# Interface mutations in a minibinder against a gammaproteobacterial prenyltransferase

Target prenyltransferase: MNNLAEKKQFNHDVLAPAAEYILQCQRSDGAILWFANGKLDPWDHTEAAMGLAIMGHTQAALKAFDWLQQNQNKNGSWHANYIGEPLQISDAKIETNFVAYPATGLWYCYLATRNKAFLHNYVDMLEAAIDYVVNQQTPQGDIQWALSESEQLPSDALVTACSSICRSLECAIKIMRELGTPKPHWLKAHAKLTAALLHKPECFDRTWESKERFSMDWFYPILAGIYSPVQASERLQARWQEFVEPDMGCRCVSDQPWMTVAESCELTLALVAANRRDEALNLYQKLYRWQDEDGGFWTGYNFKNNNIWPEEKTSWTAAATLLAADALFKITPACNVFIQEPDF

Starting binder: MTDEELEDLNRTISILFYAFGKALVSNADYISEEEAKELMDIVADVLKDIFERAGLPPLTDEEAYEIANSPEFQEFVKEFDEEVRKRREQ

The site combines a hydrophobic surface (L187, A191, L198, I226, Y227) with polar residues such as R177, H199 and Q231. The binder initially covers it with helices 1 and 2 and their connecting loop. All mutations are in the 90-residue binder, and all residues numbered above 90 belong to the target. Structures and binding changes are computational predictions, unconfirmed by measurement.

## Trial 1: R to A at position 53

This mutation gives a large predicted loss against the starting design. In helix 2, R53 rests against target H199, hydrogen-bonds to its backbone and forms a salt bridge with E202. Alanine lacks both the reach and the charge, which probably explains why the variant cannot be placed reliably.

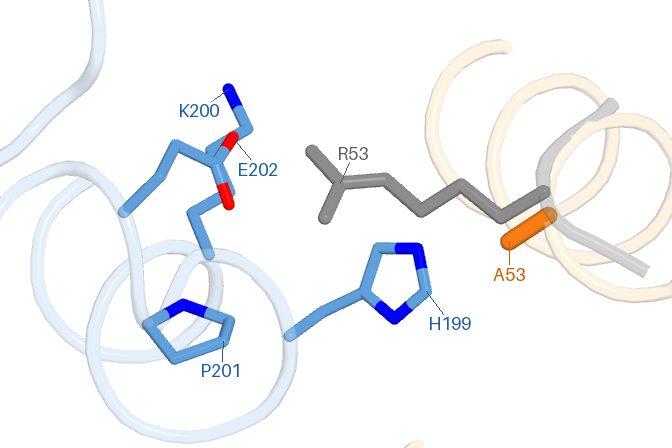
R (gray) to A (orange) at position 53, overlaid on the earlier pose, with target H199 and E202 in blue. Each close-up shows one of several predicted models, with close polar atoms joined by dashes; the text follows the consensus of the predictions, so the two can differ.

## Trial 2: L to M at position 39, I to A at 42, I to E at 50

Predicted binding is sharply reduced. Along helix 2, L39 contacts target L187, I42 grazes A191 and I50 lies against H199. The variant has no dependable pose, possibly because this face becomes less hydrophobic.

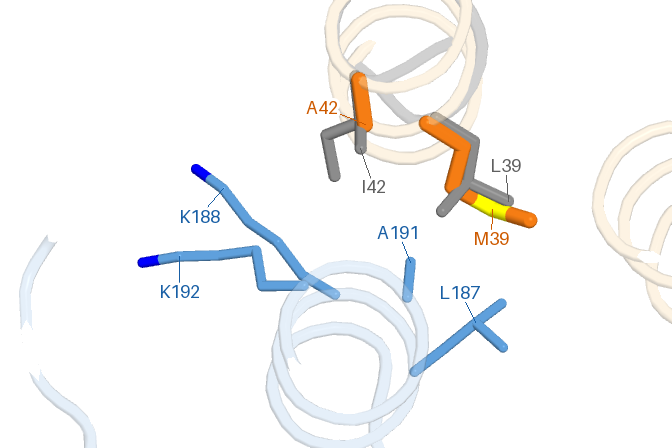
L to M at position 39 and I to A at 42, overlaid on the earlier pose near target L187 and A191.

## Trial 3: D to A at position 8, S to N at 26, R to A at 53

The variant comes out far behind in the prediction, with its placement uncertain. In helix 1, D8 has no stable contact and S26 binds target R177 through its backbone. Removing R53, already costly alone, could account for the result.

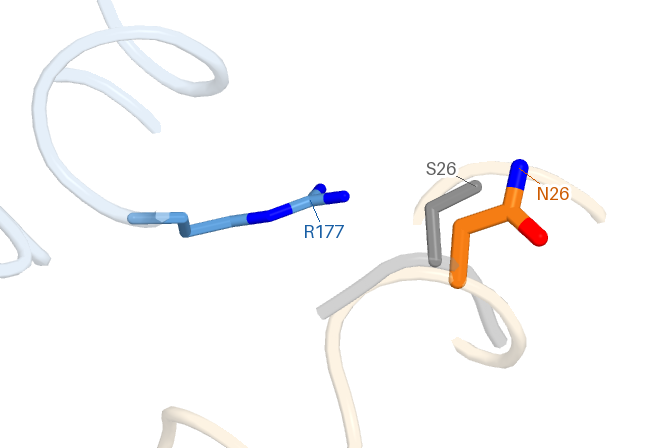
S to N at position 26, overlaid on the earlier pose near target R177.

## Trial 4: L to E at position 39, I to V at 42

A large predicted loss follows. No reliable complex emerges, but glutamate would put a charge against target L187 where leucine offers nonpolar contact, a plausible penalty. The shorter valine's effect cannot be separated.

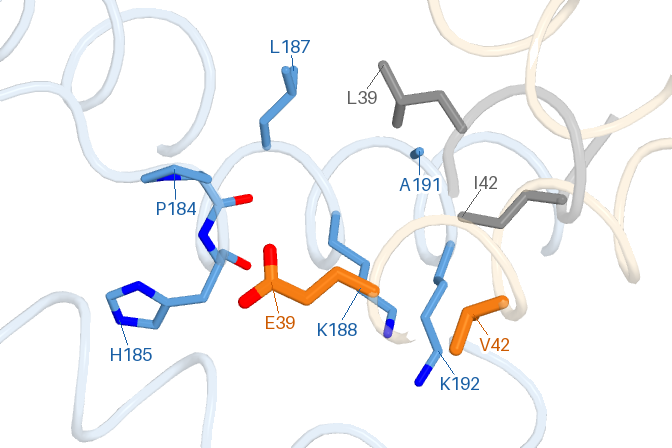
L to E at position 39 and I to V at 42, overlaid on the earlier pose near target L187 and K188.

## Trial 5: D to N at position 49, E to D at 83

Predicted binding drops steeply. D49 in helix 2 hydrogen-bonds to target H199, while E83 in helix 4 only brushes D343. The new contacts are unresolved, and the old ones do not explain such a cost for conservative changes.

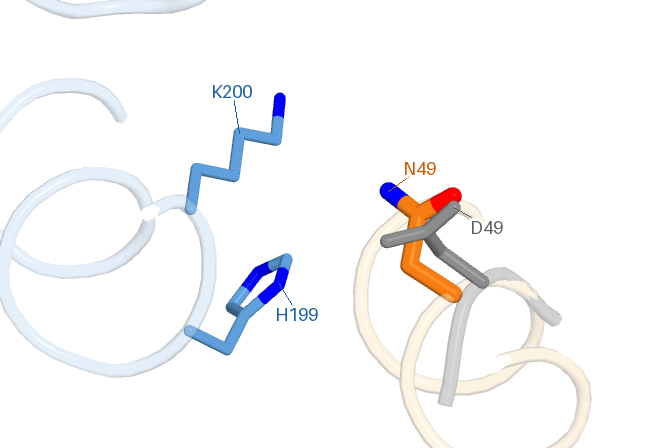
D to N at position 49, with target H199 and K200.

## Trial 6: K to F at position 22, E to I at 83

The pair falls far behind in the prediction and lacks a well-defined pose. K22 in helix 1 hydrogen-bonds to the backbone of target G225, near the like-charged R167. Phenylalanine removes that repulsion but also all side-chain hydrogen bonding, perhaps a poor trade. Isoleucine 83 may contribute too.

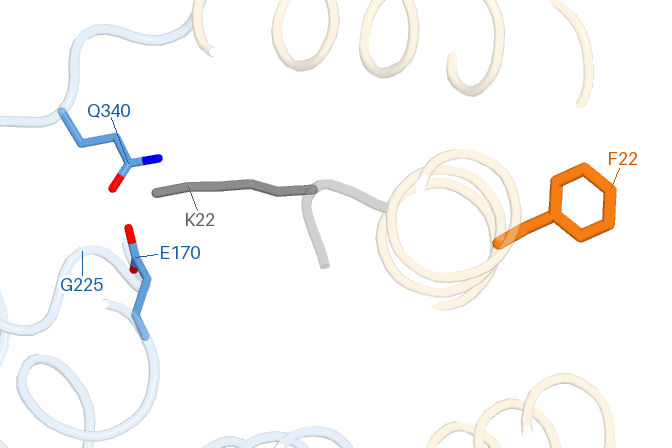
K to F at position 22, overlaid on the earlier pose near target E170 and G225.

## Trial 7: E to S at position 38, E to Q at 83

The predicted loss is large, so the starting design remains the current lead. E38 in helix 2 skims target K188, as E83 does D343. Both lose their charge, but such marginal contacts do not explain why the variant has no trustworthy placement.

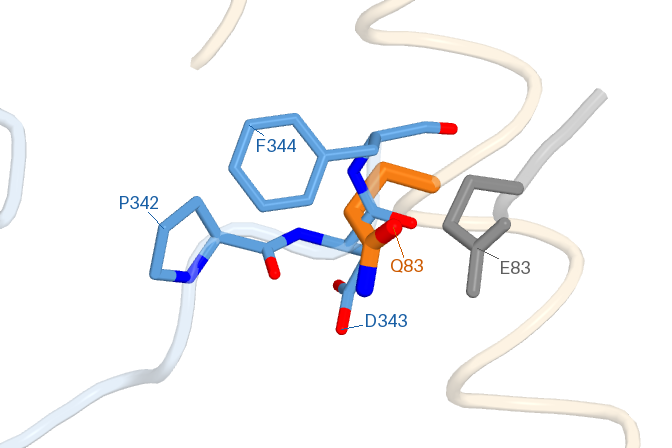
E to Q at position 83, overlaid on the earlier pose near target P342 and D343.

## Trial 8: T to D at position 12, I to L at 15, V to L at 84

Predicted binding is improved, and all three mutations enter the current lead. In helix 1, D12 stays at the fringe of target H199, and L15 keeps isoleucine's contacts with L198, Y227 and Q231. In helix 4, L84 reaches D343, where valine had no steady partner. Binder D49 loses its H199 contacts, suggesting that they are dispensable. No single mutation can be credited.

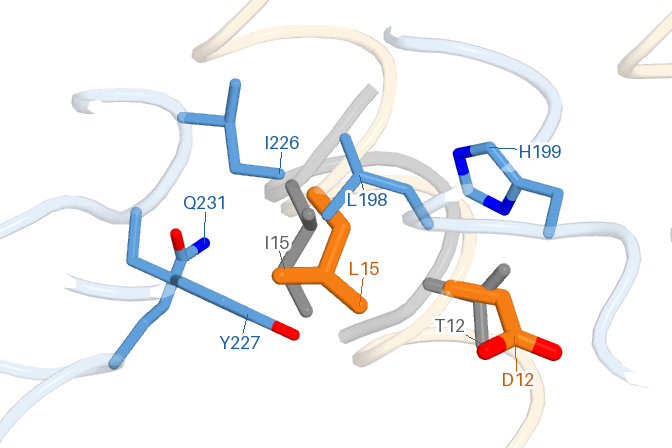
I to L at position 15 and T to D at 12, with target L198, H199 and Y227.

## Trial 9: L to Y at position 15, Y to M at 30

This combination brings a large predicted loss and no credible pose. Tyrosine may be too bulky for the space L15 fills beside target L198 and Y227. In the binder loop, methionine removes the aromatic ring that lies against R177.

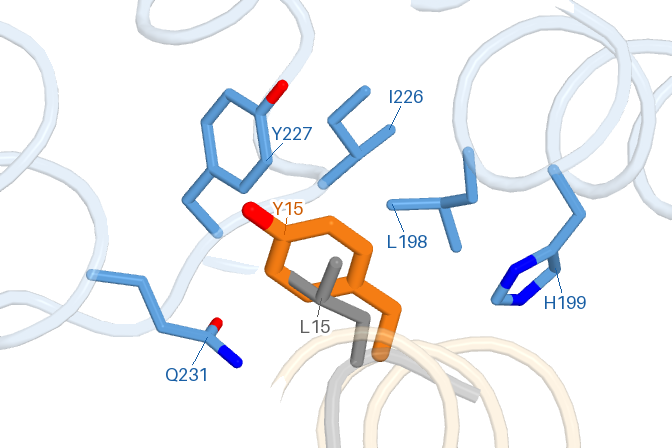
L to Y at position 15, with target L198, Y227 and Q231.

## Trial 10: L to Y at position 16, I to Y at 42

The prediction puts this variant far behind the current lead. L16 lightly touches target H199, and I42 skirts the helix bearing A191 and A195. The larger rings may crowd the interface, although their placement is too uncertain to tell.

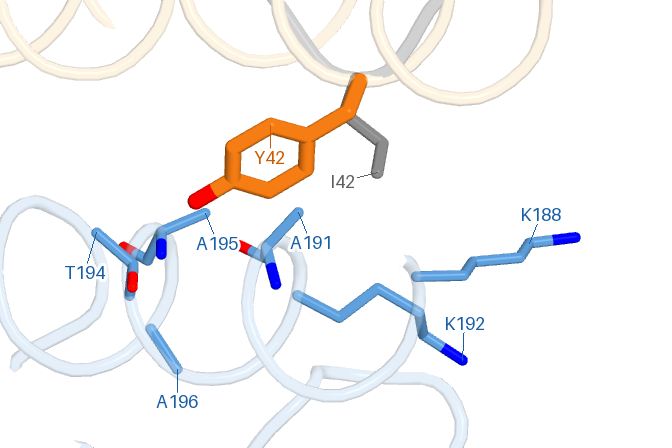
I to Y at position 42, overlaid on the earlier pose near target A191, K192 and A195.

## Trial 11: S to D at position 26, F to R at 80

The result is a predicted gain, and both mutations are carried forward. F80 in helix 4 has no stable contact, whereas R80 hydrogen-bonds to the backbone of target Q340 and rests on P342. D26 keeps the backbone bond to R177 but loses serine's contact with F344. Elsewhere, binder L16 settles against H199, and K22 trades its G225 bond for a salt bridge with E170. Arginine's long, hydrogen-donating side chain plausibly suits the target's C-terminal tail, though its effect is not isolated.

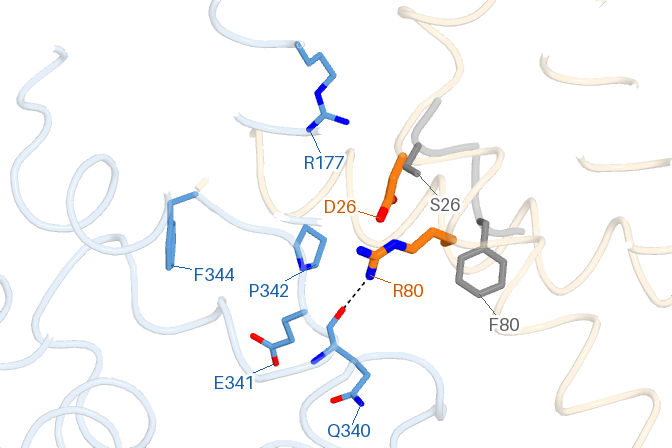
S to D at position 26 and F to R at 80, with target R177, Q340 and P342.

## Trial 12: E to D at position 35

Predicted binding is greatly reduced. Either side chain at this helix 2 position contacts target P184. Binder S14 loses its backbone bond to Q231, while I42 gains contact with K192 and D49 pairs with K200. The shorter aspartate may subtly change how the helices sit, but the local contacts do not explain the loss.

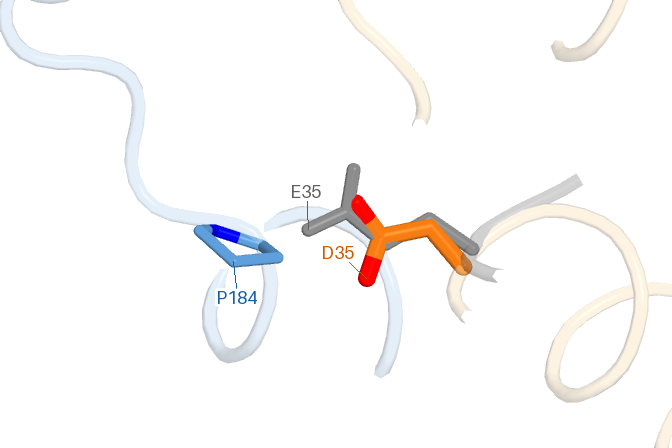
E to D at position 35, with target P184.

## Trial 13: E to D at position 35, E to K at 52, K to R at 78

The variant comes out behind in the prediction, though by less than with D35 alone. D35 still meets target P184, while binder L16 leaves H199. Positions 52 and 78 have no steady contacts before or after, leaving the milder loss unexplained.

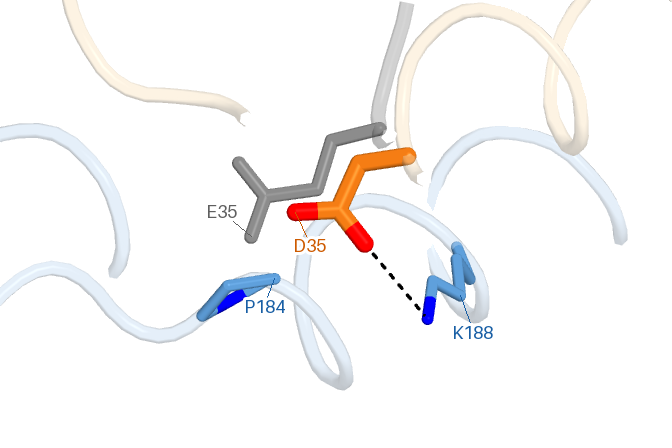
E to D at position 35, with target P184 and K188.

## Trial 14: L to V at position 84

This reversion yields a predicted gain and becomes the current lead. Both residues sit against target P342, so the contacts offer no clear cause. The smaller valine may fit better now that binder R80 also engages that proline.

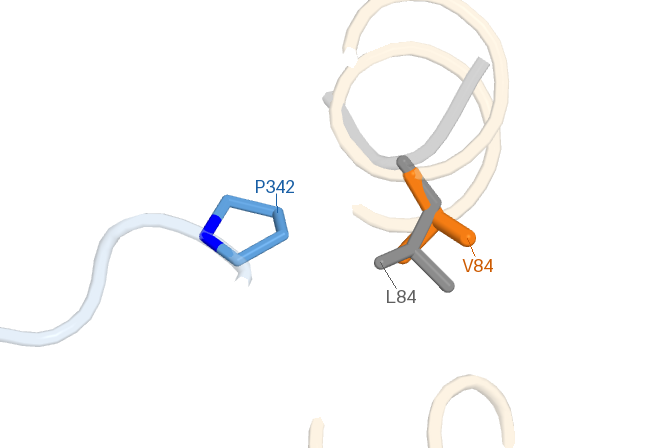
L to V at position 84, with target P342.

## Trial 15: L to T at position 16, I to Y at 42, R to Q at 80

A large loss is predicted. T16 replaces packing against target H199 with a hydrogen bond, and Y42 extends its contact from A191 to K192 and A195. However, the binder shifts, and Q80 gives up Q340 and P342 for a glancing contact with S228. Binder E83 loses its P342 packing, R87 its P342 hydrogen bond and S14 its Q231 bond. A weaker hold on the tail may outweigh the new contacts.

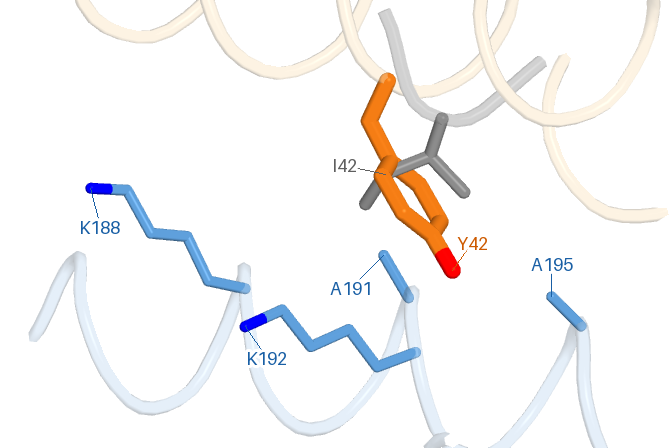
I to Y at position 42, with target A191, K192 and A195.

## Trial 16: L to I at position 15, K to Y at 22, D to L at 26

Predicted binding is much reduced, with no reliable pose. Isoleucine has already made the same contacts as L15. Tyrosine cannot keep the K22 salt bridge to target E170, and leucine replaces an acid beside R177, so these two are plausible causes.

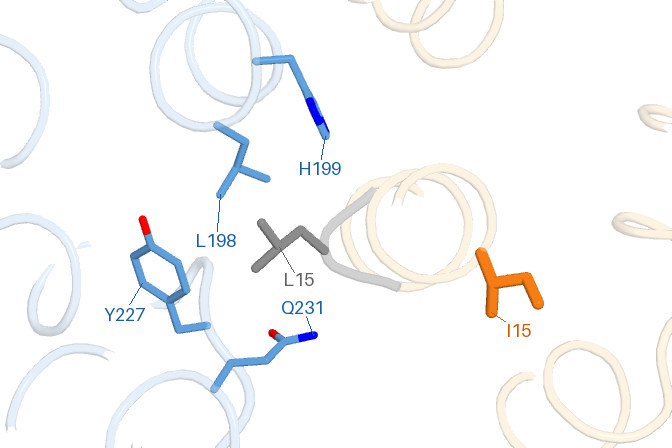
L to I at position 15, overlaid on the earlier pose near target L198 and Y227.

## The final design and what the predictions favor

The trial 14 design is the best overall, far ahead of the start in the prediction. It carries T to D at position 12, I to L at 15, S to D at 26 and F to R at 80.

Final binder: MTDEELEDLNRDISLLFYAFGKALVDNADYISEEEAKELMDIVADVLKDIFERAGLPPLTDEEAYEIANSPEFQEFVKERDEEVRKRREQ

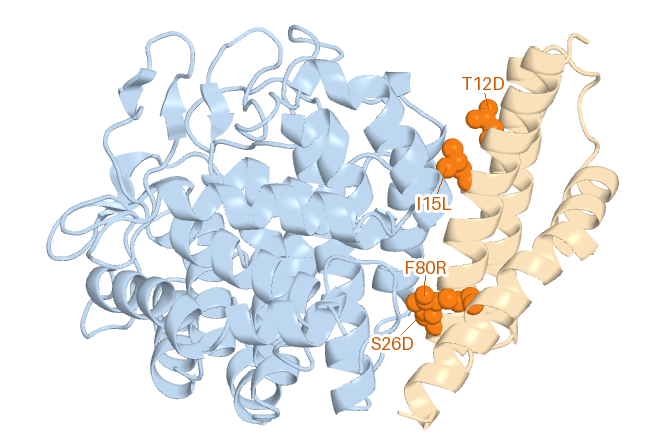
The final complex, with the target pale blue, the binder pale orange and side chains that differ from the start as orange spheres.

The predictions favor medium-sized aliphatic side chains along the main interface: binder L15 against target L198 and Y227, L39 against L187, I42 against A191, and L16 and I50 against H199. Aromatic Y18 and F20, never varied, add packing, and Y30 covers R177. Long charged residues suit the polar surroundings, with K22 pairing with E170 and R53 bonding to the H199 backbone. On helix 4, R80, E83, a compact V84 and R87 hold the target's tail around P342.

Single mutations argue against trimming R53 to alanine, shortening E35 or enlarging V84 once R80 is present. Combined mutations argue less directly against charges at 39 and 50, tyrosine at 15, 16 and 42, aromatics at 22 and loss of the arginine at 80.